# Reshaping a minibinder for a RatA family toxin

The target was a type II toxin-antitoxin system RatA family toxin from Natroniella.

Target sequence: MPTVKESIVVQGDIEQAYQLAKDMESYPDFMPNVINVDLVKEAKNETITSWITEVDGKKICWKERDIFNDAEYEIIYQQLSGDLKEFNGRWKLESLAQGTKISLTVNFEFGIPMLSSLLHPILKKKVANNSRSMLEAIKKQIESDSRQCS

Starting binder: QEHSGFSASTLQALKAAVPMLLEEYSGDNEEIVEELRKLLSAVTRLLARIADDDDDDDDDDDDDDDDDDELLDEIVSHAISVMIMIRRMRRQ

Folding the sequences together gives this model.
């Protein structure tokens, strides 16, 4: 099962970054490849959301469970149903001396063995690019919203 | 022998795999079959371009590397589409 790990450093407060990462319904407003995210169900430290994203002009749709471990600035996500055989992973934020590190881990599988296994290197690259795009969008949002009087 | 992250052996394996999938879905899954045909066509065309690297064909004045990149993008797009279609069908 392919795994992609991407990270970025943003010039902003960890709490601000974490709250933006948790606010998944807002992702379509500033992430170009996220078409729609709807809240289906909400509990204290858990949500179920419905997602539409786009990769190479193709819409990929799923229902996702997110578990929030706020004390650790961590979000564990898992597909409940949808277009992928496997789709799960983790958001993790860490405070640094200068800024906040945001890490996104994606485990995925398309599940048509004849094709998916042959395409793993290219599919990893596509998922990595999408993950990087999401992280860059968060960075841009935080840093353009920063009103530093220095 | 590698072009933009696809080896010739990967393309040959794809060319062998797609007809097996065509046989499996022929008869009642026309959208999947059509997408598989497009995938096979793109794989076959790229393999032909790779095999013709030493080609002395004077009629071929389109030796632009962008054509290979376009074929690679086409292969990936059709492959993703086919995999999603098959999974959606199996979930119905």
């Amino acid at each position: 099962m392919p795994t992609v790990k991407e990270s970025i450093v943003v010039q902003g407060d960890i709490e601000q970054a974490y709250q933006l990462a948790k606010d998944m319904e807002s992702y379509p407003d500033f992430m170009p490849n996220v078409i729609n995210v709807d809240l289906v169900k909400e509990a204290k430290n858990e949500t179920i959301t419905s997602w539409i994203t786009e990769v190479d002009g193709k819409k990929i749709c799923w229902k996702e469970r997110d578990i929030f471990n706020d004390a650790e600035y961590e979000i564990i996500y898992q597909q409940l149903s949808g277009d992928l055989k496997e789709f799960n992973g983790r958001w993790k934020l860490e405070s640094l001396a200068q800024g906040t590190k945001i890490s996104l881990t994606v485990n995925f599988e398309f599940g048509i063995p004849m094709l998916s296994s042959l395409l793993h290197p290219i599919l990893k690259k596509k998922v990595a690019n999408n993950s990087r795009s999401m992280l860059e969008a968060i960075k841009k949002q935080i840093e353009s919203d920063s009103r530093q009087c220095s | 022998q590698e072009h933009s992250g696809f080896s010739a052996s990967t393309l040959q394996a794809l060319k062998a795999a797609v007809p097996m999938l065509l046989e499996e879905y022929s008869g009642d899954n026309e959208e999947i079959v059509e997408e598989l045909r497009k995938l096979l066509s793109a794989v076959t065309r790229l393999l032909a371009r790779i095999a013709d690297d030493d080609d002395d064909d004077d009629d071929d004045d389109d030796d632009d590397d962008d054509d290979d990149d376009e074929l690679l993008d086409e292969i990936v797009s059709h492959a993703i589409s086919v995999m999603i279609m098959i999974r959606r069908m199996r979930r119905q």

All structures and binding outcomes here came from computation rather than experiment.

## Step 1: E2Y, D54E, V82A

The binder's Val82, on helix 3, grazed target Leu115, while Glu2 in the opening loop and Asp54 on helix 2 had no lasting partners. With these swaps, the design ranked about level with the start, which remained the running best. None of the new residues engaged the target, suggesting that little depended on Val82.

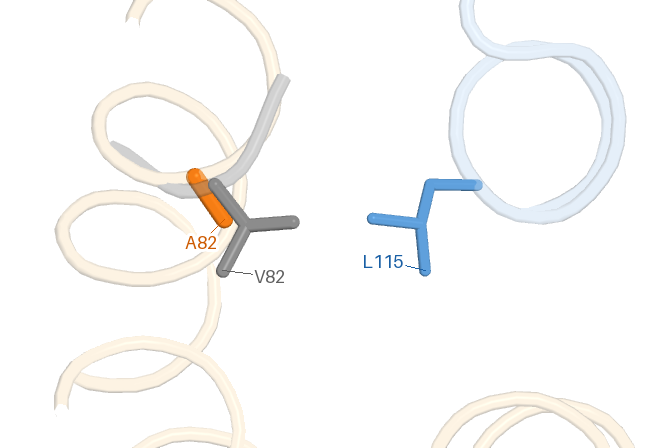
V82A beside target Leu115, with the old side chain gray, the new one orange and target residues blue. Here and below, any dashes link polar atoms that lie close in one sampled model; the text goes by what most predictions agree on, which may be fewer bonds.

## Step 2: A13D, S81N, R88K

Binder Ala13, on helix 1, lay against target Leu118. On helix 3, Ser81 met target Lys58, and Arg88 formed a salt bridge with target Asp83 and a hydrogen bond to the Lys59 backbone. The swaps were predicted to impair binding.

Asp13 and Asn81 kept their neighbors, and Lys88 kept the salt bridge but lost the backbone bond. Binder Arg87 also lost its bond to target Gly82. A short acidic side chain beside leucine may have been costly, though no swap was tested alone.

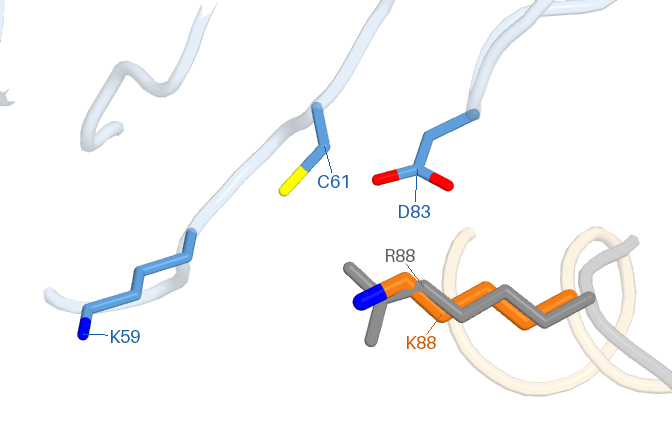
R88K with target Lys59, Cys61 and Asp83.

## Step 3: D73N, M83E, R88V

Along with Arg88, this step replaced binder Asp73, which skimmed target Lys126, and binder Met83, which nestled among target Phe110, Ile112, Leu115 and Ser116. The variant ranked far lower and could not be placed reliably on the target. The likeliest cause was Glu83, since burying a charge in a greasy patch strips away its water without compensation.

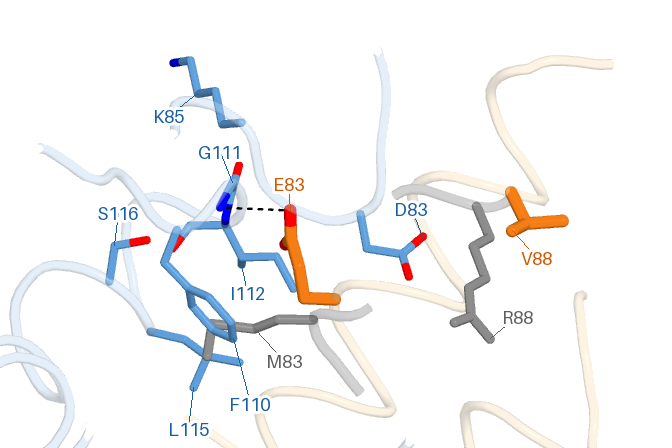
M83E and R88V with target residues including Asp83, Phe110, Ile112 and Leu115.

## Step 4: R88E, R91I

Near the binder's end, Arg88 held target Lys59 and Asp83, and Arg91 rested on target Gly82. Replacing both left predicted binding about the same. Neither new residue kept a stable contact, so the salt bridge appeared dispensable, as water-exposed ones often are.

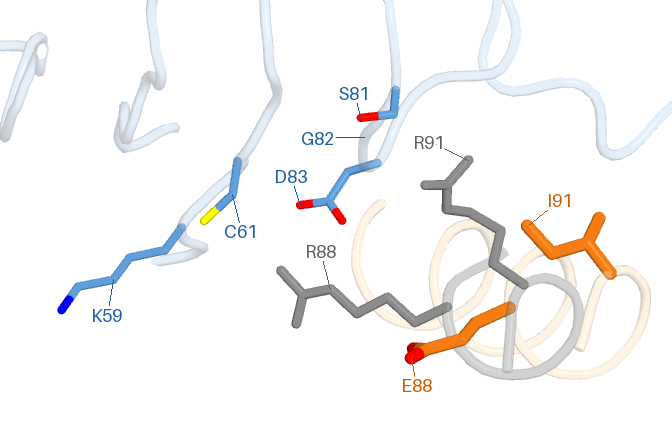
R88E and R91I near target Lys59, Gly82 and Asp83.

## Step 5: A79S, R88A, R91A

The same arginines became alanines, and binder Ala79, just within reach of target Leu115 and Leu119, became serine. The ranking hardly moved. Ser79 settled against Leu119 while both new alanines fell out of contact, again suggesting that these arginines added little.

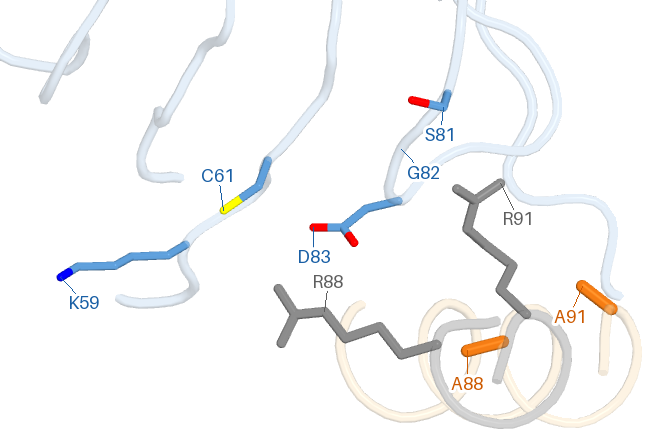
R88A and R91A near target Lys59, Gly82 and Asp83.

## Step 6: A17V, E24K

On binder helix 1, Ala17 brushed target Met114 and Leu118, and Glu24 had no regular partner. This pair ranked alongside the running best and was not kept. Val17 sat more fully against both target residues and Lys24 stayed free, but the added packing brought no clear gain.

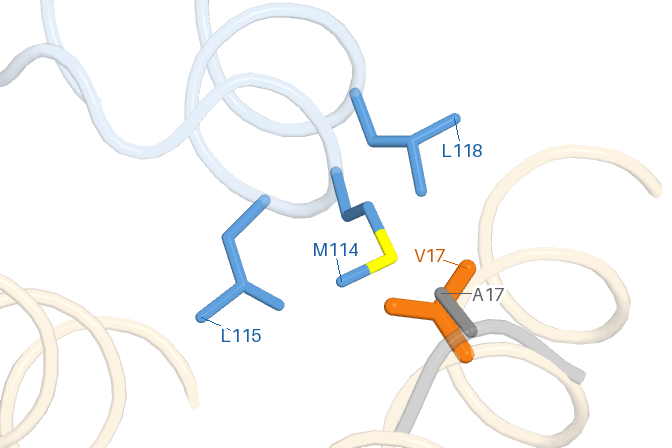
A17V with target Met114, Leu115 and Leu118.

## Step 7: I86F, R88Q

Binder Ile86 leaned on target Ile112, near Arg88's bridge to target Asp83. Swapping both lowered the ranking. Phe86 still met Ile112, and Gln88 hydrogen-bonded to Asp83. Because losing Arg88 had been tolerated before, the bulky ring at position 86 was the likelier problem.

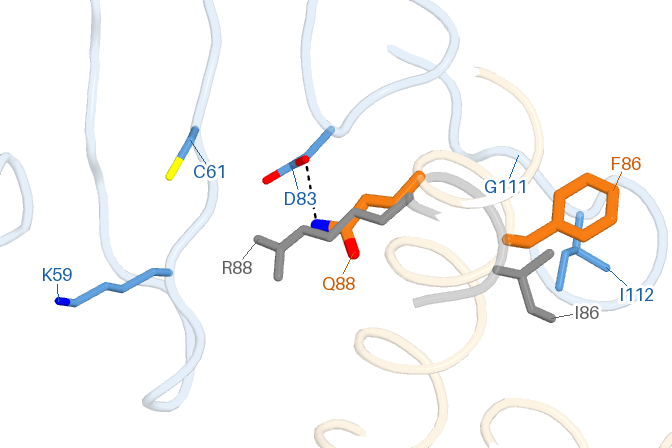
I86F and R88Q with target Lys59, Asp83 and Ile112.

## Step 8: I80R, R91M

The binder's Ile80 was tucked against target Phe110 and Leu123, and its Arg91 against target Gly82. These swaps were predicted to impair binding severely, and no dependable bound arrangement emerged. Position 91 had already accepted other residues, which pointed to Arg80 bringing a charge into a hydrophobic site.

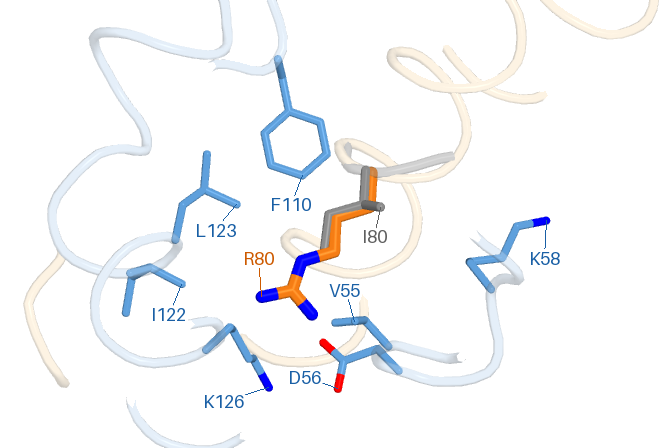
I80R, overlaid on the earlier design's pose, with target Lys58, Phe110, Leu123 and Lys126.

## Step 9: V76F, R87I, R91E

Binder Val76 touched target Ile122 and Lys126. Binder Arg87 lay along target Asp83, Leu84 and Lys85, bonding to the backbones of Leu84 and of Gly82, which Arg91 also touched. The variant ranked lower.

Phe76 additionally reached target Val55, Asp56 and Leu123. Ile87 gained target Gly111 but lost the hydrogen bonds, and Glu91 only grazed Gly82. Crowding by the ring, or an acid near Asp83, may have outweighed the wider contact.

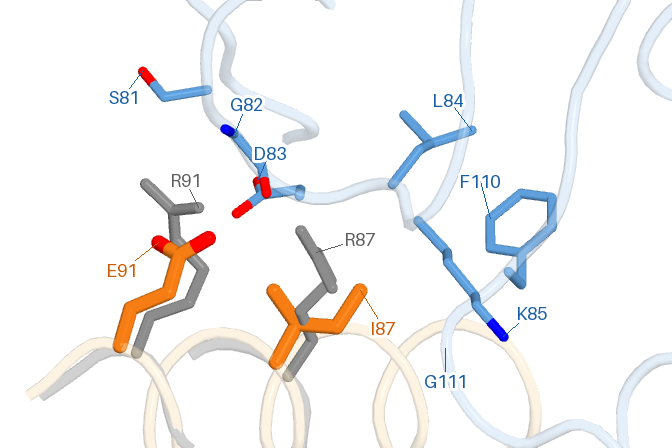
R87I and R91E with target Gly82, Asp83, Leu84, Lys85 and Gly111.

## Step 10: E2Y, G5L, R87M

Glu2 and Gly5, in the binder's opening loop, had no lasting hold on the target, whereas Arg87 bonded to target Gly82 and Leu84. Together the swaps were predicted to improve binding, and this design became the running best.

Tyr2 lay against target Ile122 and hydrogen-bonded to Lys126, while Leu5 met target Pro121 and Lys125. Met87 covered target Asp83, Leu84, Lys85 and Gly111. The loop's new grip on the target helix plausibly helped, though Met87 may have contributed. Tyr2 had found no partner in step 1, so it perhaps needed Leu5 to position it.

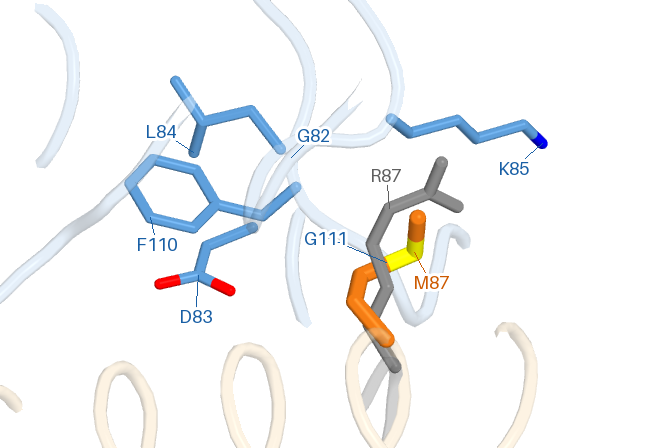
R87M with target Asp83, Leu84, Lys85 and Gly111.

## Step 11: F6I, A17V

In the new running best, the loop's Phe6 touched target Leu119 and Ile122, and Ala17 touched target Met114. The variant ranked higher, and both swaps were carried forward.

Ile6 kept only Ile122, while Val17 spanned target Met114 and Leu118. Binder Thr10 also reached Leu118, and binder Ile80 met target Phe110. Since A17V had brought no gain in step 6, the smaller residue at position 6 may have let the binder settle better, alone or in concert with Val17.

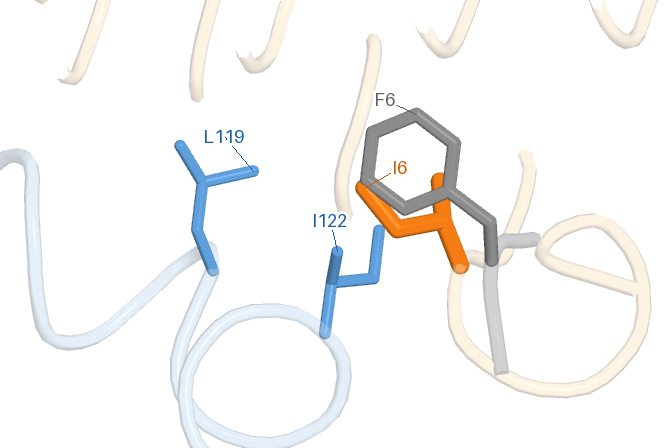
F6I with target Leu119 and Ile122.

## Step 12: E24K, A48P, S81G

Of these binder positions, only Ser81 engaged the target, at Lys58; Glu24 and helix 2's Ala48 had no stable contacts. Predicted binding was essentially unchanged, so the running best stood. Lys24 and Pro48 stayed unengaged, and Gly81 scarcely reached Lys58. That lysine traded a hydrogen bond with binder Ser77 for a salt bridge with binder Glu35, possibly an even exchange.

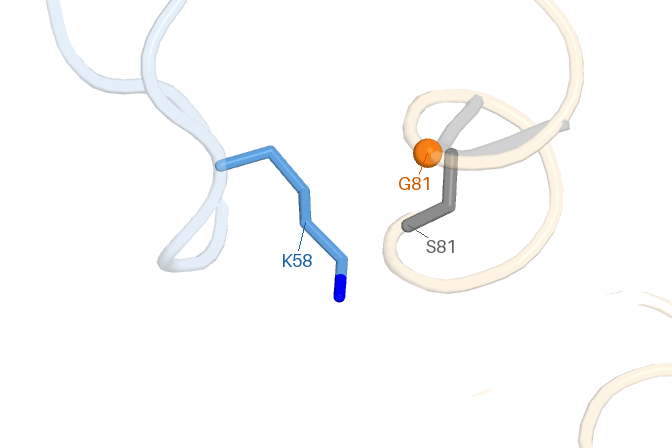
S81G beside target Lys58.

## Step 13: S81G, I84V

Binder Ser81 adjoined target Lys58, and Ile84, a turn further along, rested on target Ile60 and Asp83. Trimming both made little difference to the ranking. Val84 kept Asp83 but lost Ile60, and Lys58 again switched to binder Glu35. This edge of the interface seemed to tolerate smaller side chains.

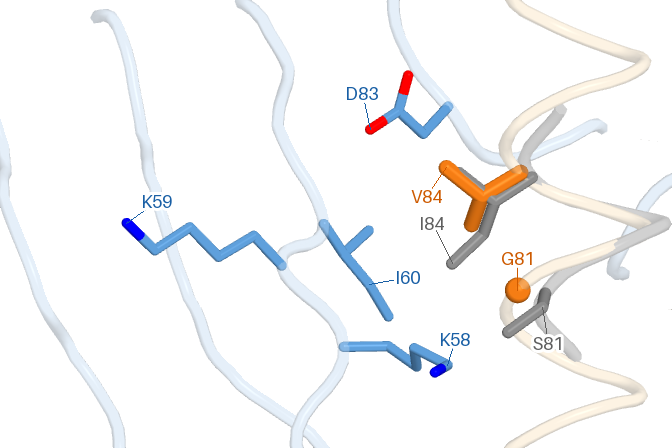
S81G and I84V with target Lys58, Ile60 and Asp83.

## Step 14: A13K, D66R, V82A

The binder's Ala13 touched target Leu118, its Val82 skimmed target Ile112 and Leu115, and its Asp66 had no partner. The result was roughly a tie with the running best. Arg66 stayed free and Ala82 grazed Ile112. Lys13 still met Leu118, perhaps because lysine, unlike aspartate, can offer a hydrocarbon stem while holding its charge away.

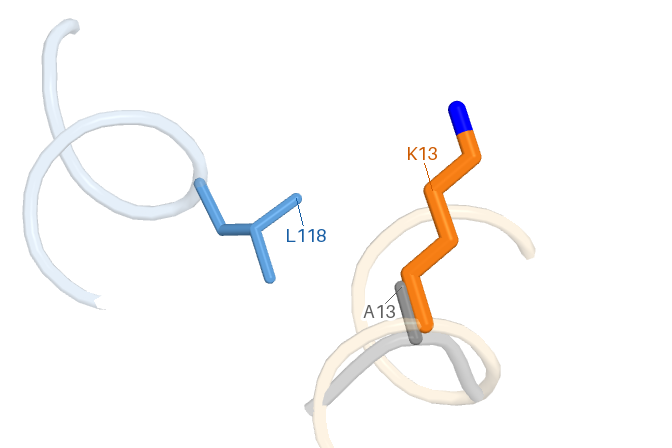
A13K beside target Leu118.

## Step 15: L14F, S77T, I84M

Binder Leu14 sat against target Leu118, Ser77 hydrogen-bonded to target Lys58, and Ile84 met target Ile60 and Asp83. Predicted binding weakened with these swaps.

Phe14 spread across target Leu115, Leu118 and Leu119, and Met84 kept the old partners. Thr77 lost the hydrogen bond, and binder Ser81 slipped off Lys58. That bond had been lost harmlessly before, albeit with a replacement salt bridge, so added bulk may have mattered too.

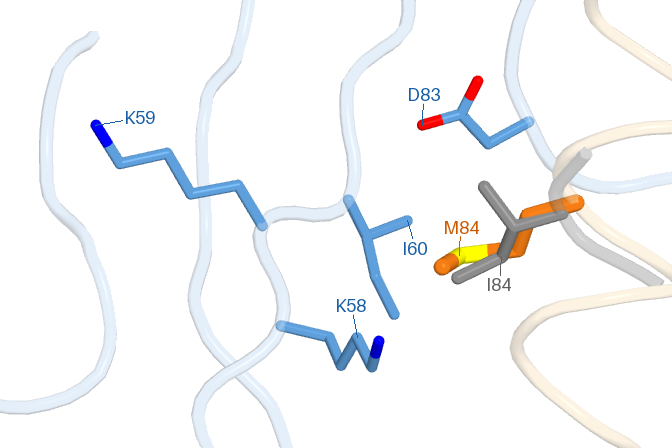
I84M with target Lys58, Ile60 and Asp83.

## Step 16: N29S, V82A

Asn29, in a binder loop, had no consistent contact, and Val82 lightly touched target Ile112 and Leu115. The variant ranked about the same and was set aside. Ser29 remained unengaged and Ala82 just reached Ile112, consistent with both positions being peripheral.

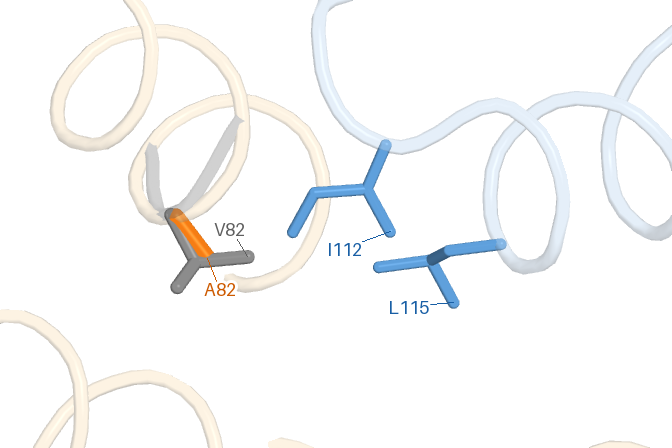
V82A near target Ile112 and Leu115.

## Step 17: A79W, S81E, R90L

On binder helix 3, Ala79 fitted against target Leu115, Ser81 met target Lys58, and Arg90 bonded to the backbone of target Gly111. The ranking fell sharply.

Trp79 contacted target Leu115 and Leu119 and bonded to the Leu115 backbone. Glu81 stayed by Lys58 without forming a salt bridge, and Leu90 lost contact. Elsewhere, binder Leu39, Ile80 and Met87 parted from target Leu115, Phe110 and Leu84, respectively. The tryptophan may have wedged the surfaces apart, although the other swaps could share the blame.

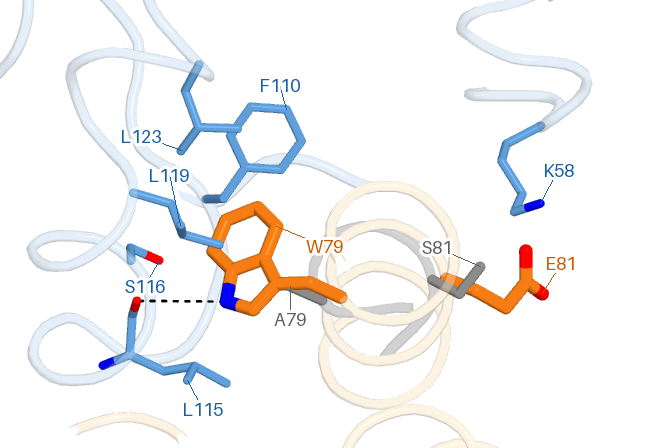
A79W and S81E with target Lys58, Phe110, Leu115 and Leu119.

## What this target wants

The best design overall came from step 11 and carried E2Y, G5L, F6I, A17V and R87M. It ranked higher than the start, with a confidently predicted interface.

Final binder: QYHSLISASTLQALKAVVPMLLEEYSGDNEEIVEELRKLLSAVTRLLARIADDDDDDDDDDDDDDDDDDELLDEIVSHAISVMIMIMRMRRQ

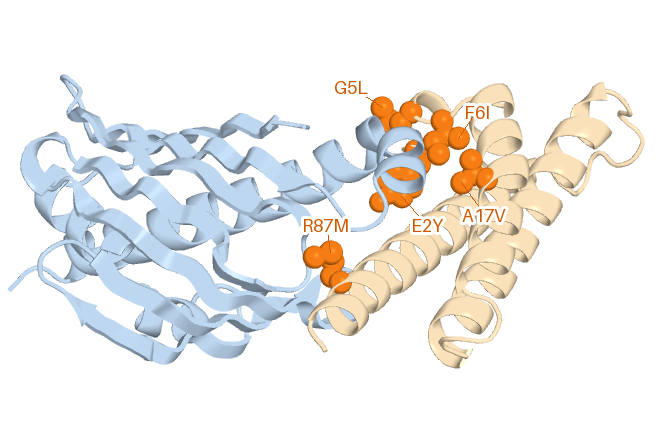
The final complex, with the target pale blue, the binder pale orange and side chains changed from the start as orange spheres.

The predictions favored hydrophobic side chains of moderate size over the target surface from Phe110 to Leu123. Binder Val76, Ile80, Met83 and Ile86 supplied them from helix 3, around a small Ala79, supported by Leu14, Val17, Leu21 and Leu39. The favored opening loop placed Tyr2, Leu5 and Ile6 around target Ile122, while binder Met87 lay along target Asp83 to Lys85.

At the polar edge, binder Ser77 and Arg90 provided hydrogen bonds, Arg88 and Arg91 appeared replaceable, and positions 81 and 84 could shrink. Judging from swaps made in combination, the predictions argued most strongly against charge at binder positions 80 and 83 or great bulk at 79, and more tentatively against aromatic rings at 14, 76 and 86.